The starting design was a 74-residue helical minibinder, modelled against a glycoside hydrolase family 13 N-terminal domain-containing protein from Streptomyces.

Target sequence: MRRPLRTAWRCEVTVDGLLVRAEPATTPTQALIWMRVSVRTLLYGFDAEDRDRTFRWLDHGQWEAVIRLRAGEPYAYTARAGGRVVDWSARPVRALPVATVTAIPCRGNPRCGTGRTR

Starting binder: YSVQDFKNIMAMMARTRKMSKKELIREIAKTRQQIADTKRQIAKASGKERRELERKLFILQSRLNALKDYLALQ

Predicted starting complex, target first:
Amino acid sequence: MRRPLRTAWRCEVTVDGLLVRAEPATTPTQALIWMRVSVRTLLYGFDAEDRDRTFRWLDHGQWEAVIRLRAGEPYAYTARAGGRVVDWSARPVRALPVATVTAIPCRGNPRCGTGRTR
Amino acid sequence: YSVQDFKNIMAMMARTRKMSKKELIREIAKTRQQIADTKRQIAKASGKERRELERKLFILQSRLNALKDYLALQ
């Protein structure tokens, strides 16, 4: 009946282009919360201008992030901390590839793995 | 901060993600108490000690808000 087109999100933080951590998220809200939490964890080290801008983003900017992530668009935030450029991002990824269970033992009849007869 | 410092901070943060709702509520209460204690210490401190306590207070406040974000996700 329904075709699962499951979207997941890959959340990353990089420092000067180096990947520091990546986490999967199953919903746009989970991805956003991860970004918020990781930003808050580093706030003390932000340059003064970036710290002020980041507080405004934490308070008011999440609407843009939620809209973009729900639409399947990538979202990113950048700040400078400790003389380094830190990039947080969340981007959509496909959660599961094609359902391979339908193919391998029933290669000659693709219907036997899908339950089309009900 | 070095790149390794960022890695260590992010690894410690990831452990908070695994906390249950009850653990988060407990950690929030503990963090609020630490904030109150730190504010009292700042009132009595000066110079370098005060600056270190103000740094601690900022980090505790950031942790409190992060815990609240995770609790809202539950």
């Amino acid at each position: 009946m329904r075709r699962p087109l499951r979207t997941a999100w890959r959340c990353e933080v990089t420092v000067d282009g180096l990947l520091v951590r990546a986490e999967p998220a199953t919903t746009p809200t989970q991805a956003l919360i991860w970004m918020r939490v990781s930003v808050r964890t580093l706030l003390y080290g932000f340059d003064a201008e970036d710290r002020d801008r980041t507080f405004r983003w934490l308070d008011h900017g999440q609407w843009e992030a939620v809209i973009r992530l729900r639409a399947g668009e990538p979202y990113a935030y950048t700040a400078r901390a400790g003389g380094r450029v830190v990039d947080w991002s969340a981007r959509p990824v496909r959660a599961l590839p094609v359902a391979t269970v339908t193919a391998i033992p029933c290669r000659g009849n693709p219907r036997c793995g899908t339950g089309r007869t009900r | 901060y070095s790149v390794q410092d960022f890695k260590n901070i992010m690894a410690m943060m990831a452990r908070t993600r695994k906390m249950s709702k009850k653990e988060l509520i407990r950690e929030i209460a503990k963090t609020r108490q630490q904030i109150a204690d730190t504010k009292r210490q700042i009132a009595k401190a000066s110079g370098k000690e005060r600056r270190e306590l103000e740094r601690k207070l900022f980090i505790l406040q950031s942790r409190l808000n992060a815990l609240k974000d995770y609790l809202a996700l539950q």

The binder sat on the target through its first and third helices. On helix 1, Phe6 lay among the target's Val15, Val20, Leu42, Ala81, Arg84 and Val86. Ile9, Met10 and Met13 continued this greasy stripe along the target helix bearing Trp34, Val37, Thr41 and Leu42, and Arg17 formed a salt bridge with the target's Glu23. Binder helix 3 followed the same target helix, from Arg55 and Phe58 near its Tyr44 to Tyr70 and Leu73 near its Ile33.

All structures and outcomes here were computed, and none was measured in an experiment. Each step made one change to the parent, the best design up to that point, and was compared with it.

Step 1 changed Arg55 to Ile in binder helix 3, and the variant scored below the parent. Arginine had rested against the target's Tyr44, and isoleucine did too. The contacts therefore did not explain the drop, and the change was set aside.

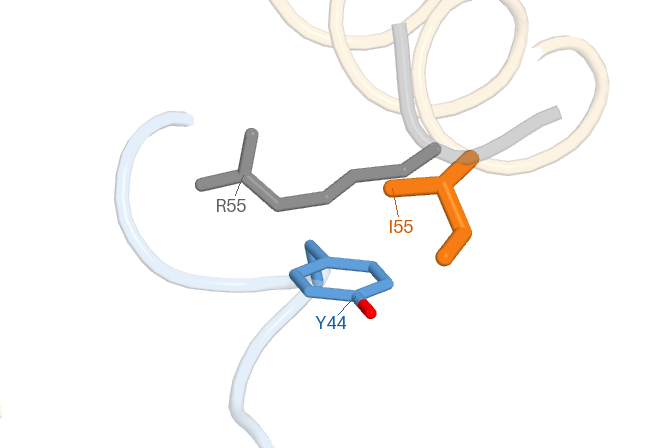
Arg55 to Ile beside Tyr44, with the old side chain in gray, the new one in orange and the target in blue. These views use one predicted model apiece and draw its polar contacts as dashes; the description keeps to bonds found in a majority of the models.

Step 2 took Arg55 to His, and predicted binding was weaker. Histidine made no lasting contact with the target. Binder Asp69 picked up the target's Val37, but Asn65 left Arg40, Ala66 left Val37, and Arg17 lost its hydrogen bond to the backbone of the target's Pro24. The cost may have come from this wider shift in the pose.

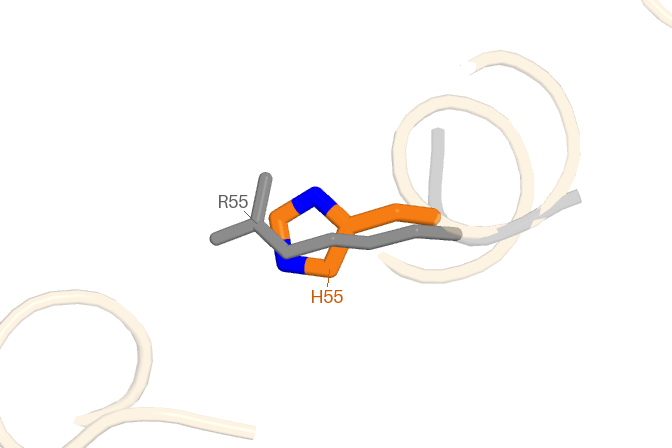
Arg55 to His, with the old binder laid onto the new pose and no target residue near enough to draw.

In step 3, Val3 to Arg in helix 1 was predicted to bind far worse. Valine had only grazed the target's Val15, Leu18 and Arg84, and arginine found no steady partner. Binder Tyr1 gained the target's Leu42, while Phe6 lost Ala81 and Arg84, and Met10 lost Val20. A long, charged side chain beside this largely nonpolar patch probably unsettled the neighboring packing.

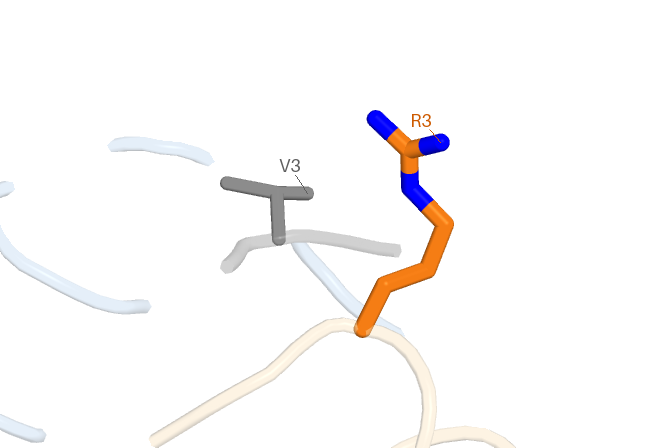
Val3 to Arg, with the old binder laid onto the new pose and no target residue within drawing range.

Step 4 changed Arg55 to Glu, and the modelled interface deteriorated sharply. The contact with the target's Tyr44 vanished and nothing replaced it. A carboxylate may be a poor neighbor for that aromatic ring, although one lost contact hardly accounted for so large a fall.

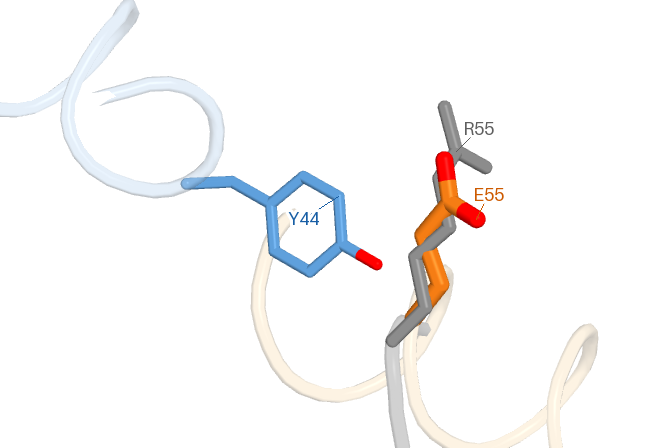
Arg55 to Glu, shown with the target's Tyr44.

Step 5, Ser2 to Asn in the binder's N-terminal loop, scored level with the parent. Both small polar side chains merely brushed the target's Arg84, so there seemed little to gain or lose. Serine stayed.

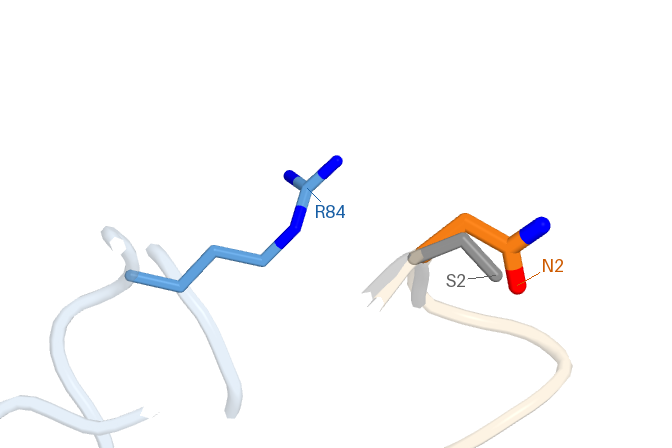
Ser2 to Asn next to the target's Arg84.

With Tyr70 to Phe in step 6, predicted binding was weaker. Tyrosine, late in helix 3, had covered the target's Ile33 and Val37, whereas phenylalanine kept only Val37. Elsewhere, binder Tyr1, Phe58 and Gln61 gained contacts with the target's Gly82, Gly45 and Tyr44 respectively, but helix 1 let go of Val13, Pro24 and, at Ile9, Thr41. Removing the hydroxyl seemed to shift the binder's seating, though the contacts did not show how.

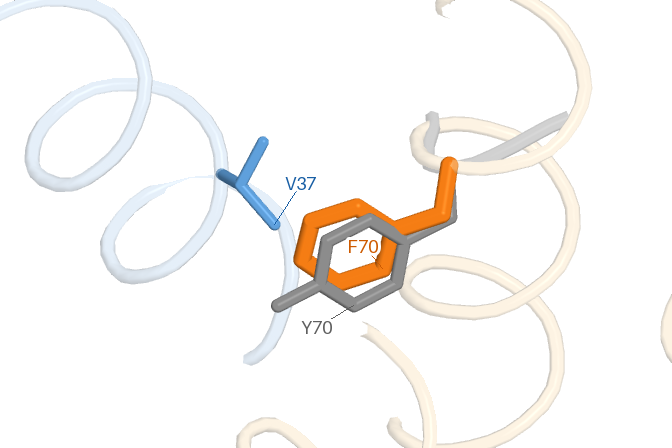
Tyr70 to Phe by the target's Val37, with the old binder laid onto the new pose.

Step 7 changed Arg55 to Ala, which left predicted binding about the same, and the parent was retained. Alanine still touched the target's Tyr44. Arginine's length and charge thus appeared dispensable, yet isoleucine had made the same contact and fared worse. Perhaps the site tolerated a small or slender side chain better than a branched, ring-bearing or acidic one.

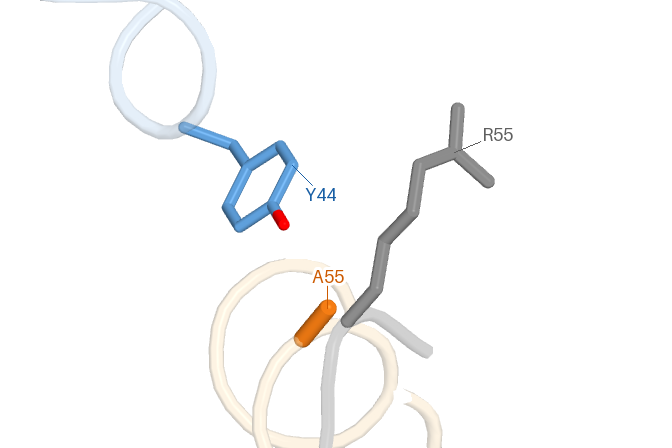
Arg55 to Ala beside the target's Tyr44.

Step 8 replaced Asp69 with Pro, and the design was predicted to bind worse. Aspartate had leaned on the target's Ile33 and formed salt bridges with its Arg36 and Arg40; proline held no stable contact. The pose shifted much as in step 6, and binder Arg55 also left Tyr44. Proline cannot donate a backbone hydrogen bond, so it may have distorted helix 3, and this step could not separate that effect from the loss of charge.

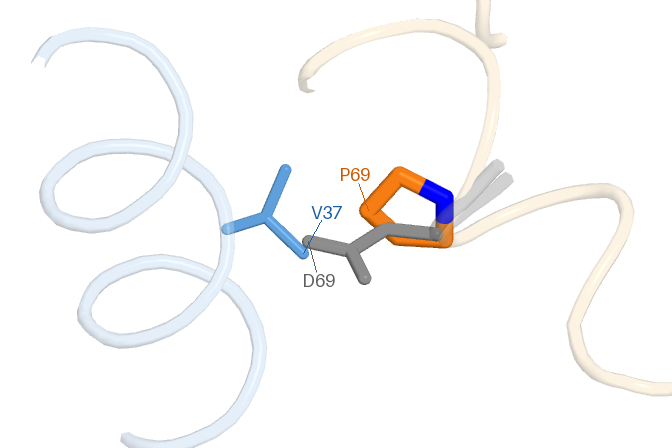
Asp69 to Pro near the target's Val37, with the old binder laid onto the new pose.

In step 9, Ser2 to Ala made no real difference to the modelled interface and was not kept. Like serine and asparagine, alanine only skimmed the target's Arg84. A polar group at this position appeared unnecessary.

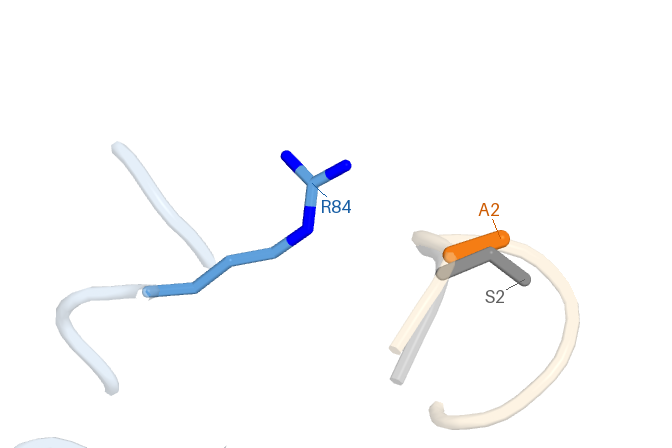
Ser2 to Ala next to the target's Arg84.

Step 10, Val3 to Glu, scored far below the parent. Valine's light contacts with the target's Val15, Leu18 and Arg84 gave way to a complex that could not be placed with confidence. Glutamate might have paired with Arg84, but both signs of charge had now fared badly, suggesting that the position suited a compact nonpolar residue.

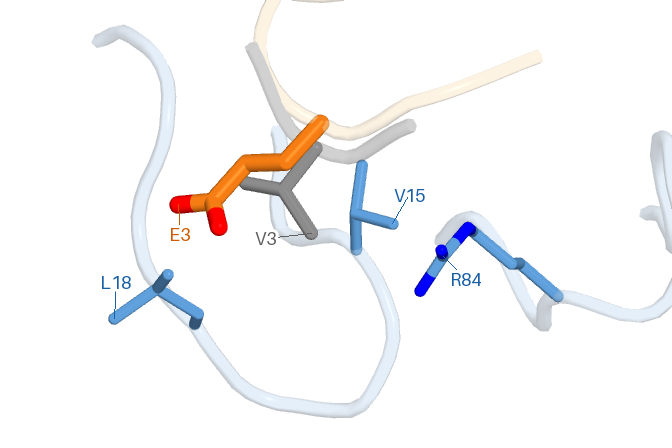
Val3 to Glu with the target's Val15, Leu18 and Arg84.

Step 11 changed Phe58 to Trp in helix 3, and predicted binding held roughly steady. Phenylalanine had nestled against the target's Leu43, Tyr44, Arg51 and Phe55, while tryptophan lay on Tyr44 and Gly45. Binder Val3 settled onto Arg84, Gln61 reached Tyr44, and Ser62 hydrogen-bonded to the backbone of Thr41, but binder Ile9, Arg17 and Arg55 each lost a contact. Gains and losses apparently cancelled, and phenylalanine remained.

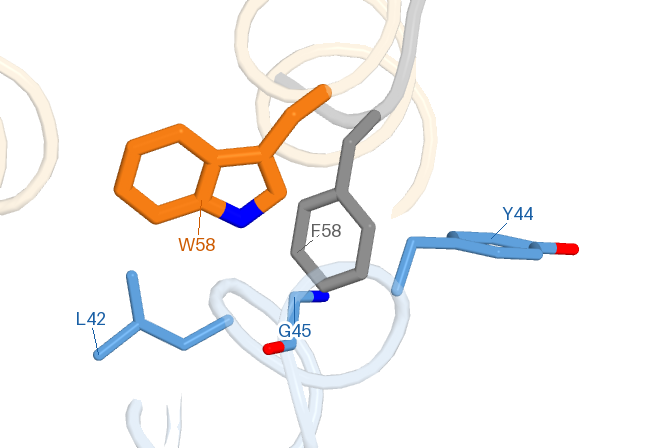
Phe58 to Trp with the target's Leu42, Tyr44 and Gly45, the old binder laid onto the new pose.

Ala66 to Lys, in step 12, was predicted to bind much worse. Alanine had sat directly against the target's Val37, and with lysine no reliable pose emerged. The two helices probably came too close here for a long side chain, and a positive charge near the target's Arg40 may have added to the penalty.

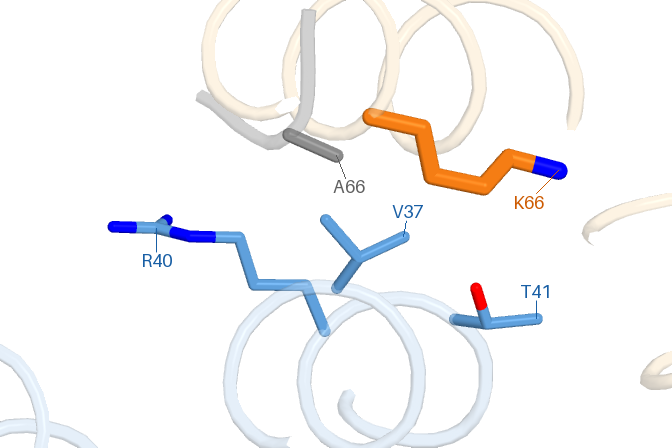
Ala66 to Lys with the target's Val37, Arg40 and Thr41.

Step 13 changed Phe6 to Glu, and the modelled interface deteriorated severely. The ring had filled the mostly hydrophobic pocket around the target's Val15, Leu42 and Val86, and the variant's placement was uncertain. Glutamate would both give up that packing and bring a charge among nonpolar groups, a likely reason for the result.

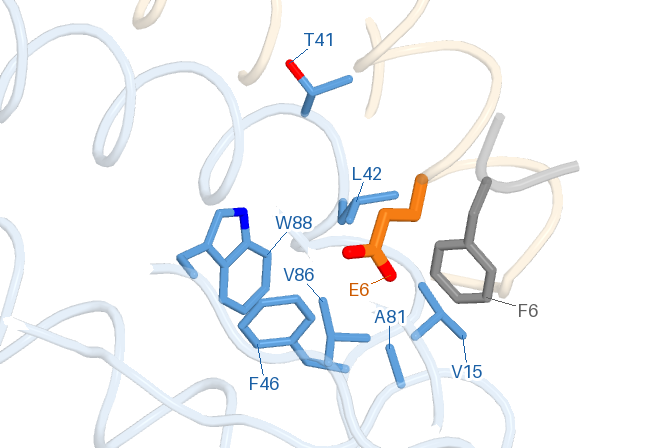
Phe6 to Glu among the target's Val15, Leu42, Ala81 and Val86, with the variant laid onto the earlier design's pose.

In step 14, Phe58 to Ile scored far below the parent. Isoleucine retained the target's Tyr44 but lost its Leu43, Arg51 and Phe55. Since tryptophan had been tolerated while also giving up those partners, the position seemed to need a broad aromatic side chain more than any particular set of neighbors.

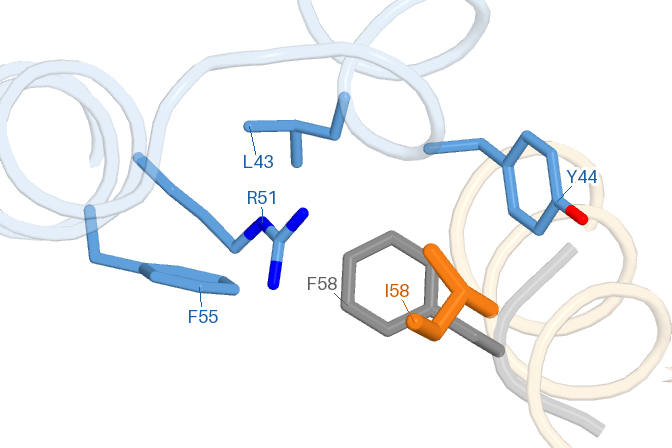
Phe58 to Ile with the target's Leu43, Tyr44, Arg51 and Phe55.

Step 15 changed Tyr1 to Pro, and predicted binding was stronger. Proline preserved the backbone hydrogen bond to the target's Arg84 and added packing against its Gly82, although binder Ile9 lost Thr41. The compact ring plausibly fitted well against a glycine, and at the chain's first position it had no helix to interrupt. This variant became the parent.

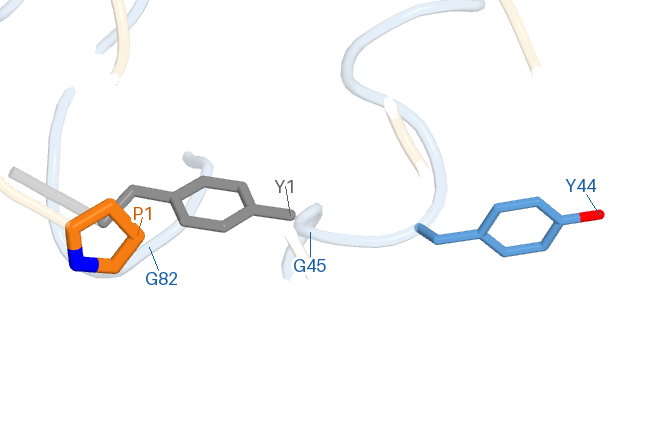
Tyr1 to Pro with the target's Tyr44, Gly45 and Gly82.

Step 16, Ala14 to Glu in helix 1, scored about even with the new parent. Alanine had scarcely reached the target's Arg21 and Glu23. Glutamate formed a salt bridge with Arg21 but also approached the like-charged Glu23, so attraction and repulsion may have offset each other. Binder Ile9 regained Thr41, Arg17 packed against Glu23, and Met10 lost Val13. The change was not carried forward.

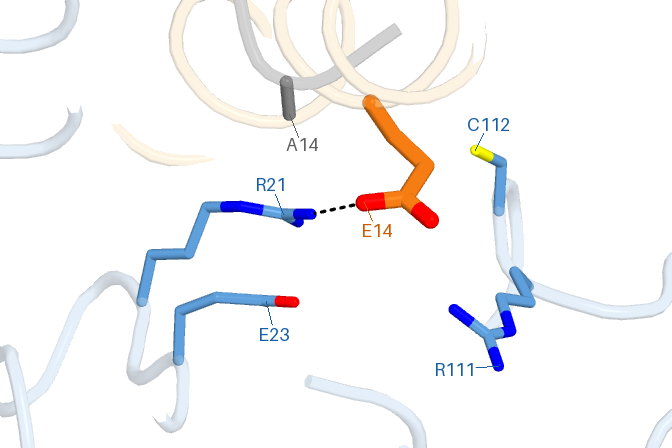
Ala14 to Glu near the target's Arg21 and Glu23, with the old binder laid onto the new pose.

Step 17 changed Asp69 to Ser, and the modelled interface improved. In this parent, aspartate had touched the target's Val37 and Arg40 and made a salt bridge with the latter; serine touched Val37 alone. The contacts did not explain the gain, though a small neutral residue may sit more easily against valine. The result suggested that proline's trouble in step 8 had lain more in the backbone than in the missing charge. Serine was kept.

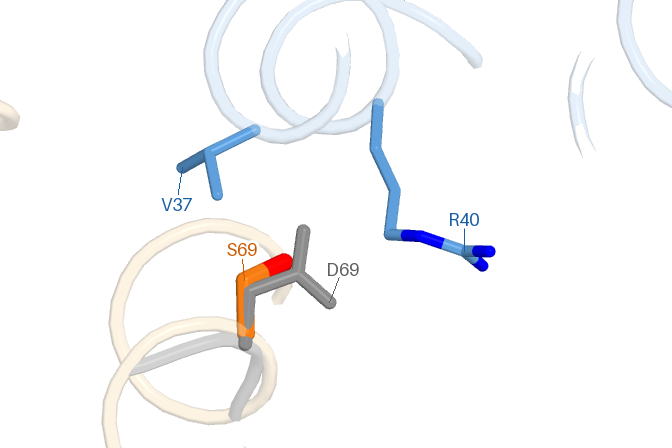
Asp69 to Ser with the target's Val37 and Arg40.

The best design overall carried Tyr1 to Pro and Asp69 to Ser. It was predicted to bind far better than the starting design, with a confidently modelled interface.

Final binder: PSVQDFKNIMAMMARTRKMSKKELIREIAKTRQQIADTKRQIAKASGKERRELERKLFILQSRLNALKSYLALQ

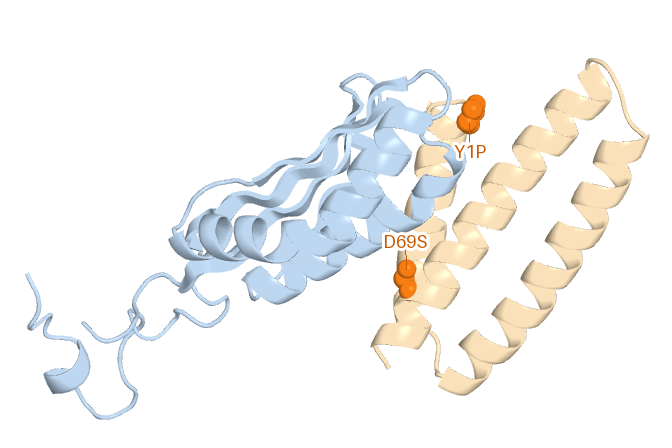
The final complex, with the target in pale blue, the binder in pale orange and the side chains that differ from the start as orange spheres.

For this target, the predictions favored a nonpolar face on binder helix 1. Phe6 occupied the pocket by the target's Val15, Leu42 and Ala81, with Val3 alongside on Leu18 and Arg84, and a proline ahead of the helix fitted against Gly82. Binder Ile9, Met10 and Met13 extended the face, and Arg17 paired with the target's Glu23, though these positions were never varied.

On helix 3, the predictions favored an aromatic residue at 58, near the target's Tyr44 and Gly45, alanine over lysine at 66, serine at 69 and tyrosine over phenylalanine at 70. In the final model, binder Gln61 lay on the target's Tyr44, while Ser62 and Asn65 hydrogen-bonded to the backbone of its Thr41 and Arg40 respectively. Binder positions 2 and 14 tolerated the changes tried, and 55 accepted arginine or alanine. The models argued against charge at 3, glutamate at 6, isoleucine at 58, proline at 69, and isoleucine, histidine or glutamate at 55. Close nonpolar fit appeared to count for more than extra salt bridges to the target's arginines.